Tuning an antibody Fv against a helical reductase sequence

A lone tryptophan marks this site, sitting on a helix shortly before a run of aspartates, with arginine-rich helical surface nearby. The target was pyrroline-5-carboxylate reductase from Rhodobacterales, possibly just one domain of it.

Target sequence: MTLVADDLAQQALEIWEVTRDDDIFDQVTKIIGTSSQTLEEAFKTAVRVRRAEKRAREMLAEEKAKLGKG

Starting Fv: VH: EVQLVESGGGLVQPGGSLRLSCAASGFPFSDYSIHWVRQAPGKGLEWVGWIMALLDETNYADSVKGRFTISADTSKNTAYLQMNSLRAEDTAVYYCARKGGRDEDSGKSITQLLYWGQGTLVTVSS VL: DIQMTQSPSSLSASVGDRVTITCRASQDIRNFFAWYQQKPGKAPKLLIYSATNLLSGVPSRFSGSGSGTDFTLTISSLQPEDFATYYCQQHYSDPYTFGQGTKVEIK

In silico complex, binder last:
Amino acid sequence: MTLVADDLAQQALEIWEVTRDDDIFDQVTKIIGTSSQTLEEAFKTAVRVRRAEKRAREMLAEEKAKLGKG
Amino acid sequence: EVQLVESGGGLVQPGGSLRLSCAASGFPFSDYSIHWVRQAPGKGLEWVGWIMALLDETNYADSVKGRFTISADTSKNTAYLQMNSLRAEDTAVYYCARKGGRDEDSGKSITQLLYWGQGTLVTVSS
Amino acid sequence: DIQMTQSPSSLSASVGDRVTITCRASQDIRNFFAWYQQKPGKAPKLLIYSATNLLSGVPSRFSGSGSGTDFTLTISSLQPEDFATYYCQQHYSDPYTFGQGTKVEIK
């Protein structure tokens, strides 16, 4: 369940970051939500977690760059 | 079917605060970014910022960073624009808008602002 | 930030004329580009998405072309209801930016 949700989230975000197409998330949730509310909620959580991770990694990369300057 | 309705505009003094609402219906609110765009009288369009509840993310134009905050209440399908430290330059009609989904005829993805509210006027004046 | 420069700022044309409006981006924005029409007192309406795609319900006299940095909106035979201001817009990167607008006046 969690691994499937995370894989779907990764793929949806990869598409979204290139296309800027918000509709990808609705398309996924419509497909999986018909059969499994639990998988739908896991997917939404995985999307949020992956975006938070990306923001944290970007912040850490910026802090590392400051160390190189001095 | 997709509808966005702005409310909360009015007259406010410089330095004051005002909260605008964007009530949404006809779509899964958290899955789409909601954008605020403003237009000063007789002027062009200026993007203000966006929120996407699914991602728990916002972003803002430099002209409003630190003064404006975009938030959402998903239980009410409503986005908010909290405007603080208002200036005369903030006088505008404020629109909320949502990106499109799929083109009805072609099935192609629409990533541009397709659905707009009718706007609410904010006047910042003494 | 990406600047969007429209030309002309305004124009006046007769019904039936071919009208061309151009928009230049300050950097390559691929096809993350739109044309909007706005009539007085109304919200903007999307006309052309992804630079070249005509939105369902928009009259076929409107067309868009270009990619990268140079974009064109064409109205093949201007009609009285086409009196409006037209805006280009990029969403390649935040902040989204609009051109300054082109006001089209009939007669």

Every structure and binding effect here was a model's prediction, presumably a reasonable guess, and nothing was measured. Numbering runs sequentially along each chain, not by an antibody scheme. Each step was made on, and compared with, the best design so far, called the parent sequence.

Step 1 put valine in place of heavy-chain Tyr32, in CDR-H1, which lay against the target's Asp22, Asp23 and Asp26 and hydrogen-bonded to the latter two. The variant's predicted affinity stayed level with the parent sequence, which was kept. Valine only grazed Asp22, so the tyrosine's bonds apparently contributed less than their appearance suggested.

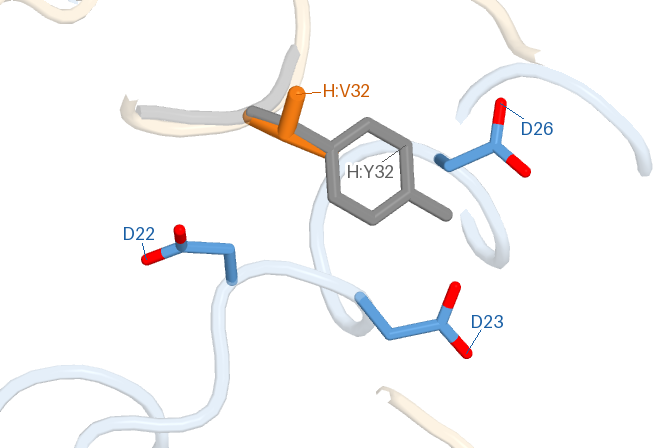
Valine in place of heavy-chain Tyr32 near Asp22, Asp23 and Asp26, with the old side chain gray, the new one orange and target residues blue. Each close-up shows one of several predicted models, with close polar atoms joined by dashes; the description keeps to bonds found in a majority of the models.

Step 2 put methionine in place of heavy-chain Asp56 (CDR-H2), which touched the target's Arg48, and glutamate in place of heavy-chain Lys99 (CDR-H3), which hydrogen-bonded to the target's Arg20 backbone. Against the parent sequence, the pair lost heavily on computed binding. No reliable pose emerged. Glutamate cannot donate that bond and may have been repelled by the aspartate run, though either replacement could have been responsible.

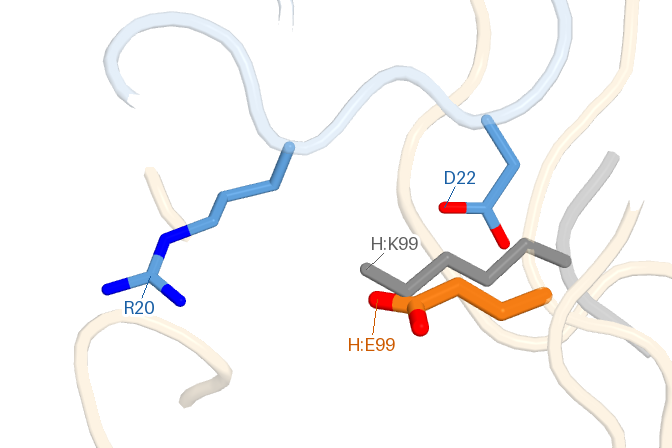
Glutamate in place of heavy-chain Lys99, overlaid on the parent pose with target Arg20 and Asp22.

Step 3 tried glycine in place of heavy-chain Leu55 and valine in place of heavy-chain Arg102. The leucine, in CDR-H2, rested on the target's Trp16 and Arg51 and made a backbone hydrogen bond with Arg55; the CDR-H3 arginine brushed the target's Asp23 and Gln27. This variant was predicted to bind far worse, and could not be placed with confidence. Glycine plausibly uncovered the tryptophan and loosened the loop, but the lost positive charge may also have mattered.

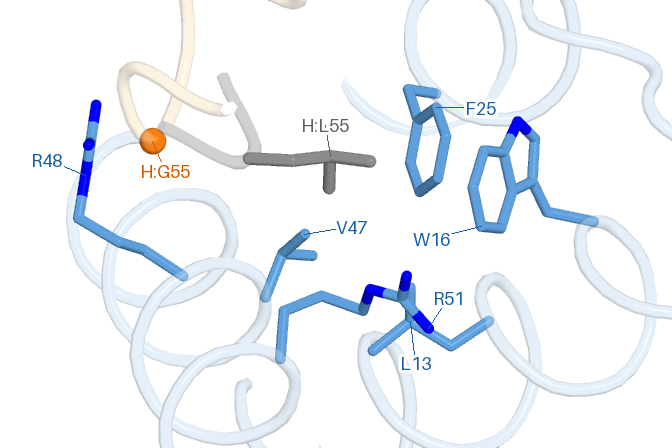
Glycine in place of heavy-chain Leu55, overlaid on the parent pose among target residues including Trp16, Phe25 and Arg51.

Step 4 put aspartate in place of both heavy-chain Leu54, nestled against the target's Phe25, Lys44 and Val47, and heavy-chain Ser109, a CDR-H3 residue hydrogen-bonded to the target's Asp21. With these replacements, predicted affinity fell sharply and the pose became uncertain. Either was a plausible cause: one set a charge on a greasy patch, the other an acid beside an acid.

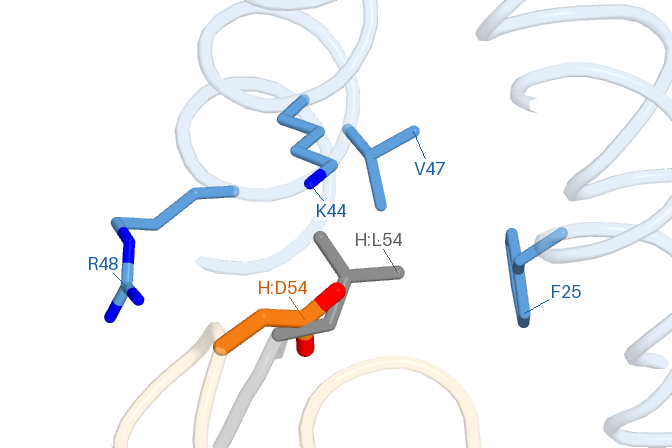
Aspartate in place of heavy-chain Leu54, overlaid on the parent pose with target Phe25, Lys44, Val47 and Arg48.

Step 5 tried glutamine in place of heavy-chain Asp56, beside the target's Arg48, and tryptophan in place of heavy-chain Glu57, which formed salt bridges with the target's Arg51 and Arg55. Here, modelled binding got much worse. The pose shifted, glutamine hardly reached Arg48, and tryptophan settled on Phe25, Val47 and Arg51. New contacts, including a salt bridge from heavy-chain Asp31 to the target's Lys30, apparently could not make up for removing the acids that faced the arginines.

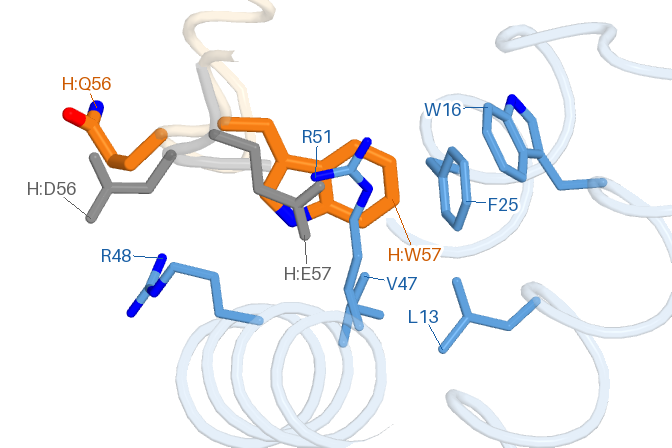
Glutamine and tryptophan in place of heavy-chain Asp56 and Glu57 near target Phe25, Val47, Arg48 and Arg51, with the parent overlaid on the new pose.

Step 6 put lysine in place of heavy-chain Ala53, which just skimmed the target's Arg48 from CDR-H2. The computed comparison came out about equal. Lysine found no lasting partner. The pose shifted, bringing heavy-chain Leu54 onto the target's Asp26 and heavy-chain Leu55 onto its Phe25 and Lys44, while heavy-chain Tyr32 left Asp22 and Asp23. Those gains and losses may have cancelled.

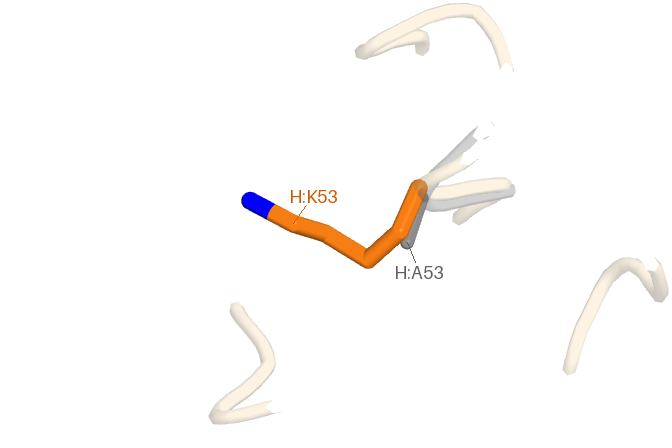
Lysine in place of heavy-chain Ala53, with the parent overlaid on the new pose and no target residue close enough to draw.

Step 7 tried threonine in place of the same lightly engaged Ala53. Expected affinity stayed level with the parent sequence, so alanine remained. Threonine made no steady contact, and the same contacts shifted as with lysine, suggesting that this side chain had little direct role.

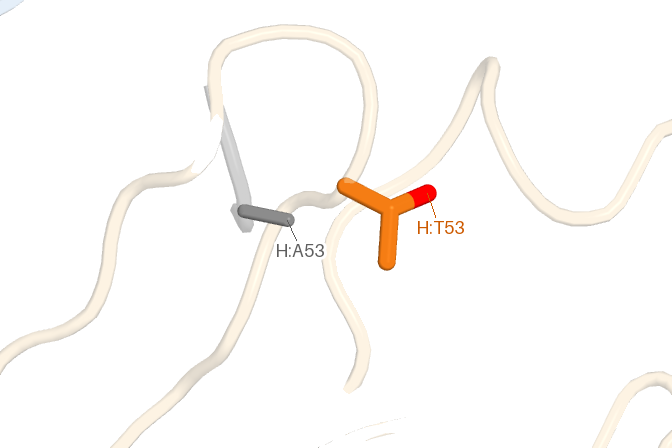
Threonine in place of heavy-chain Ala53, with no target residue close enough to draw.

Step 8 put alanine in place of heavy-chain Leu114 (CDR-H3) and light-chain Pro95 (CDR-L3), neither of which steadily touched the target. Against the parent sequence, the pair lost on predicted binding. The alanines made no contact either, and heavy-chain Asp56 came off the target's Arg48. Direct contacts explained little; perhaps one or both original residues supported the loops.

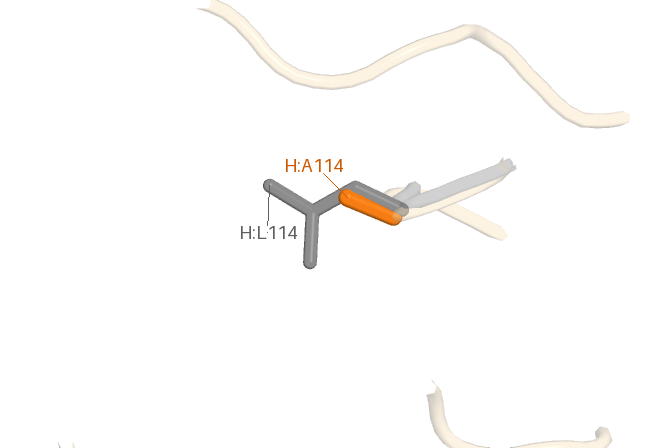
Alanine in place of heavy-chain Leu114, with the parent overlaid on the new pose and no target residue close enough to draw.

Step 9 put phenylalanine in place of heavy-chain Met52, which lay on the target's Asp22 and Phe25 from CDR-H2, and serine in place of light-chain Thr52, a CDR-L2 residue with no steady contact. The variant was predicted to bind better and became the parent sequence. Phenylalanine kept those partners and also reached Trp16, while serine stayed clear. A hydrophobic side chain suits this aromatic patch, but the gain could not be assigned to either replacement alone.

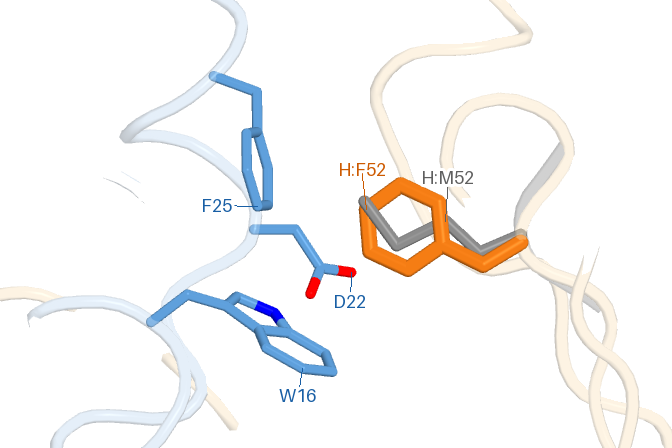
Phenylalanine in place of heavy-chain Met52 beside target Trp16, Asp22 and Phe25.

Step 10 tried arginine in place of heavy-chain Ser109, the hydrogen-bond partner of the target's Asp21. Predicted affinity increased, and arginine was carried forward. It formed a salt bridge with Asp21 and leaned on Thr19, so charge pairing was the likely benefit. Light-chain Phe32 and His91 also gained contact with the target's Arg20, although light-chain Arg30 now sat near that like charge.

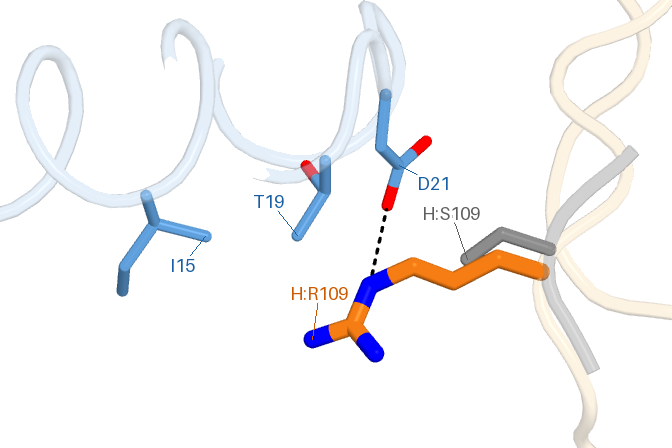
Arginine in place of heavy-chain Ser109 beside target Ile15, Thr19 and Asp21.

Step 11 put leucine in place of heavy-chain Asp31 (CDR-H1), which pressed against the target's Asp26, and lysine in place of light-chain Arg30 (CDR-L1), near the target's Arg20. Modelled binding got better, and both entered the parent sequence. Leucine lay against Asp26 and Thr29, while lysine had no steady contact. Each replacement seemed to relieve a like-charge repulsion, though their shares were not separated.

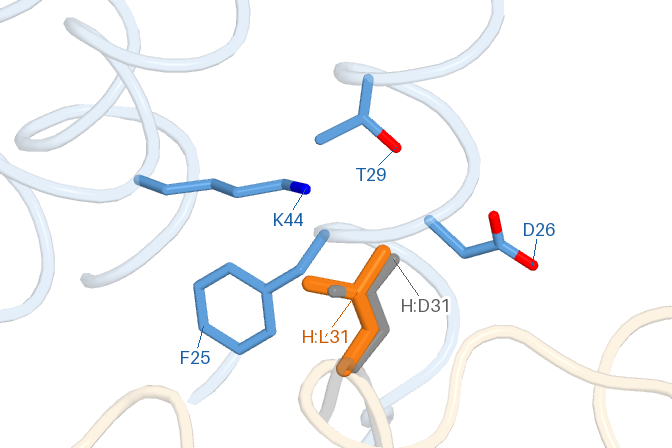
Leucine in place of heavy-chain Asp31 among target Phe25, Asp26, Thr29 and Lys44.

Step 12 put methionine back in place of heavy-chain Phe52, which covered the target's Trp16, Asp22 and Phe25. The prediction was roughly a tie, and phenylalanine stayed. Methionine now reached the same residues, so a ring was apparently unnecessary in this background.

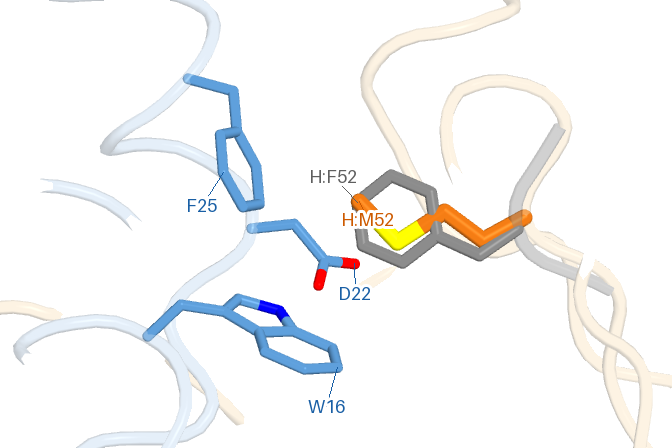
Methionine in place of heavy-chain Phe52 beside target Trp16, Asp22 and Phe25.

Step 13 put serine back in place of heavy-chain Arg109, the salt-bridge partner of the target's Asp21. Computed affinity sank far below that of the parent sequence. The Fv adopted a different pose, with serine touching Asp21 and Asp22 and hydrogen-bonding to the Asp22 backbone. This suggested that the salt bridge helped anchor the interface.

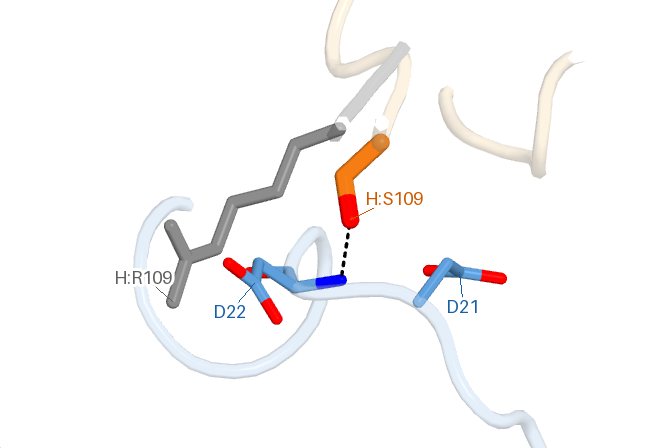
Serine in place of heavy-chain Arg109 near target Asp21 and Asp22, with the parent overlaid on the new pose.

Step 14 tried aspartate in place of heavy-chain Ser33, in CDR-H1, which held the target's Asp22 through backbone and side-chain hydrogen bonds. The variant lost badly to the parent sequence on modelled binding, and no dependable pose was found. Swapping a small donor for a carboxylate presumably turned attraction into repulsion.

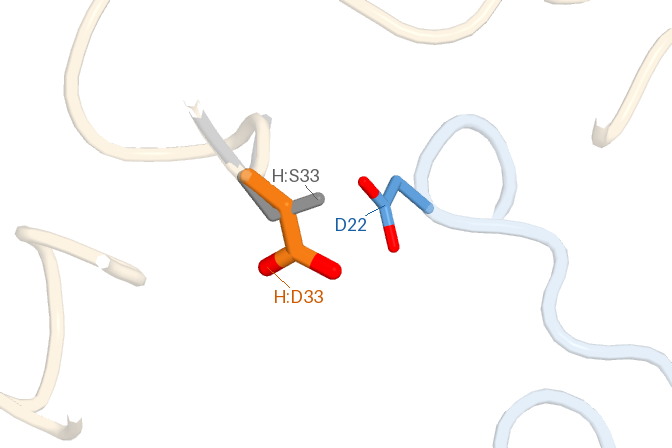
Aspartate in place of heavy-chain Ser33, overlaid on the parent pose with target Asp22.

Step 15 put histidine in place of that same Ser33 and arginine in place of light-chain Phe32, which rested on the target's Thr19 and Arg20 from CDR-L1. The variant was expected to bind much worse. Histidine kept the Asp22 bonds and touched Trp16, but arginine found no steady partner. Heavy-chain Thr111 left the target's Arg20, and CDR-H2 backbone bonds moved at its Arg48 and broke at Arg55. Histidine's bulk, repulsion from Arg20, or both could have been to blame.

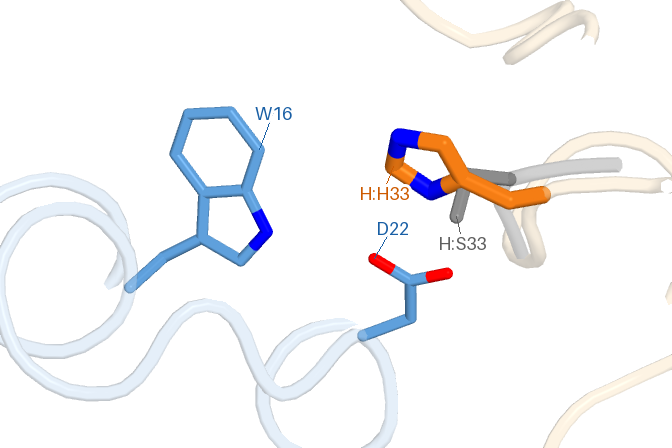
Histidine in place of heavy-chain Ser33 beside target Trp16 and Asp22.

Step 16 tried tyrosine in place of light-chain Phe32, the ring against the target's Thr19 and Arg20. Predicted affinity stayed about the same, and phenylalanine was retained. Tyrosine kept Thr19 and hydrogen-bonded to the target's Val18 backbone, perhaps offsetting the Arg20 contacts lost here and at heavy-chain Thr111 and light-chain His91 and Tyr92.

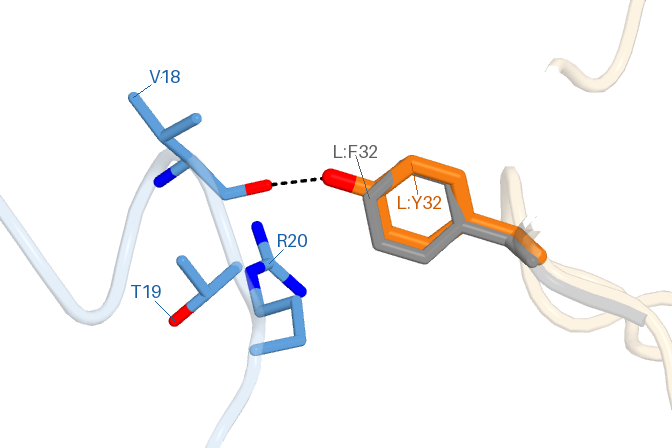
Tyrosine in place of light-chain Phe32 beside target Val18, Thr19 and Arg20.

The best design overall came from step 11, carrying heavy-chain Leu31, Phe52 and Arg109 with light-chain Lys30 and Ser52. It was predicted to bind far better than the starting Fv, with a confidently modelled interface.

Final Fv: VH: EVQLVESGGGLVQPGGSLRLSCAASGFPFSLYSIHWVRQAPGKGLEWVGWIFALLDETNYADSVKGRFTISADTSKNTAYLQMNSLRAEDTAVYYCARKGGRDEDSGKRITQLLYWGQGTLVTVSS VL: DIQMTQSPSSLSASVGDRVTITCRASQDIKNFFAWYQQKPGKAPKLLIYSASNLLSGVPSRFSGSGSGTDFTLTISSLQPEDFATYYCQQHYSDPYTFGQGTKVEIK

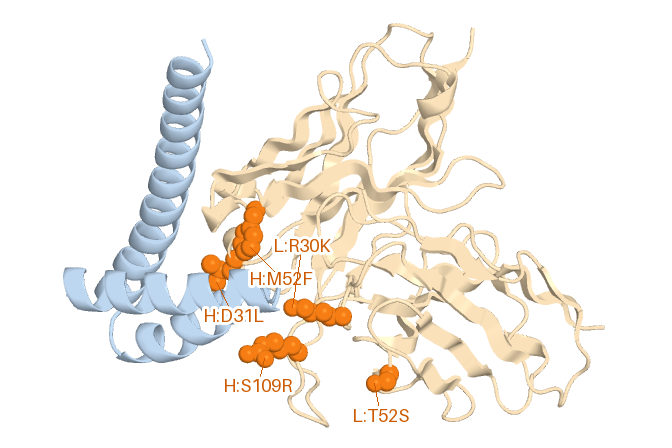
The final complex, with the target pale blue, the Fv pale orange and side chains that differ from the start as orange spheres.

The predictions favored positive or neutral partners for the target's acidic stretch. The clearest cases were heavy-chain Arg109 at Asp21 and a small hydrogen-bond donor, heavy-chain Ser33, at Asp22. Evidence from paired replacements also pointed to heavy-chain Lys99 at the Arg20 backbone and uncharged heavy-chain Leu31 beside Asp26.

The target's Trp16, Phe25 and Val47 appeared to want hydrophobic cover from heavy-chain Leu54, Leu55 and either phenylalanine or methionine at 52. Its Arg51 and Arg55 suited an acid, heavy-chain Glu57, and its Thr19 accepted either aromatic tried at light-chain 32. Heavy-chain 32 and 53 tolerated the replacements tested.

The predictions argued against acids facing the aspartate run and, less certainly because those replacements came in pairs, against stripping CDR-H2 of its leucines or acids, placing arginine near the target's Arg20, or trimming loop residues merely because they did not touch the target.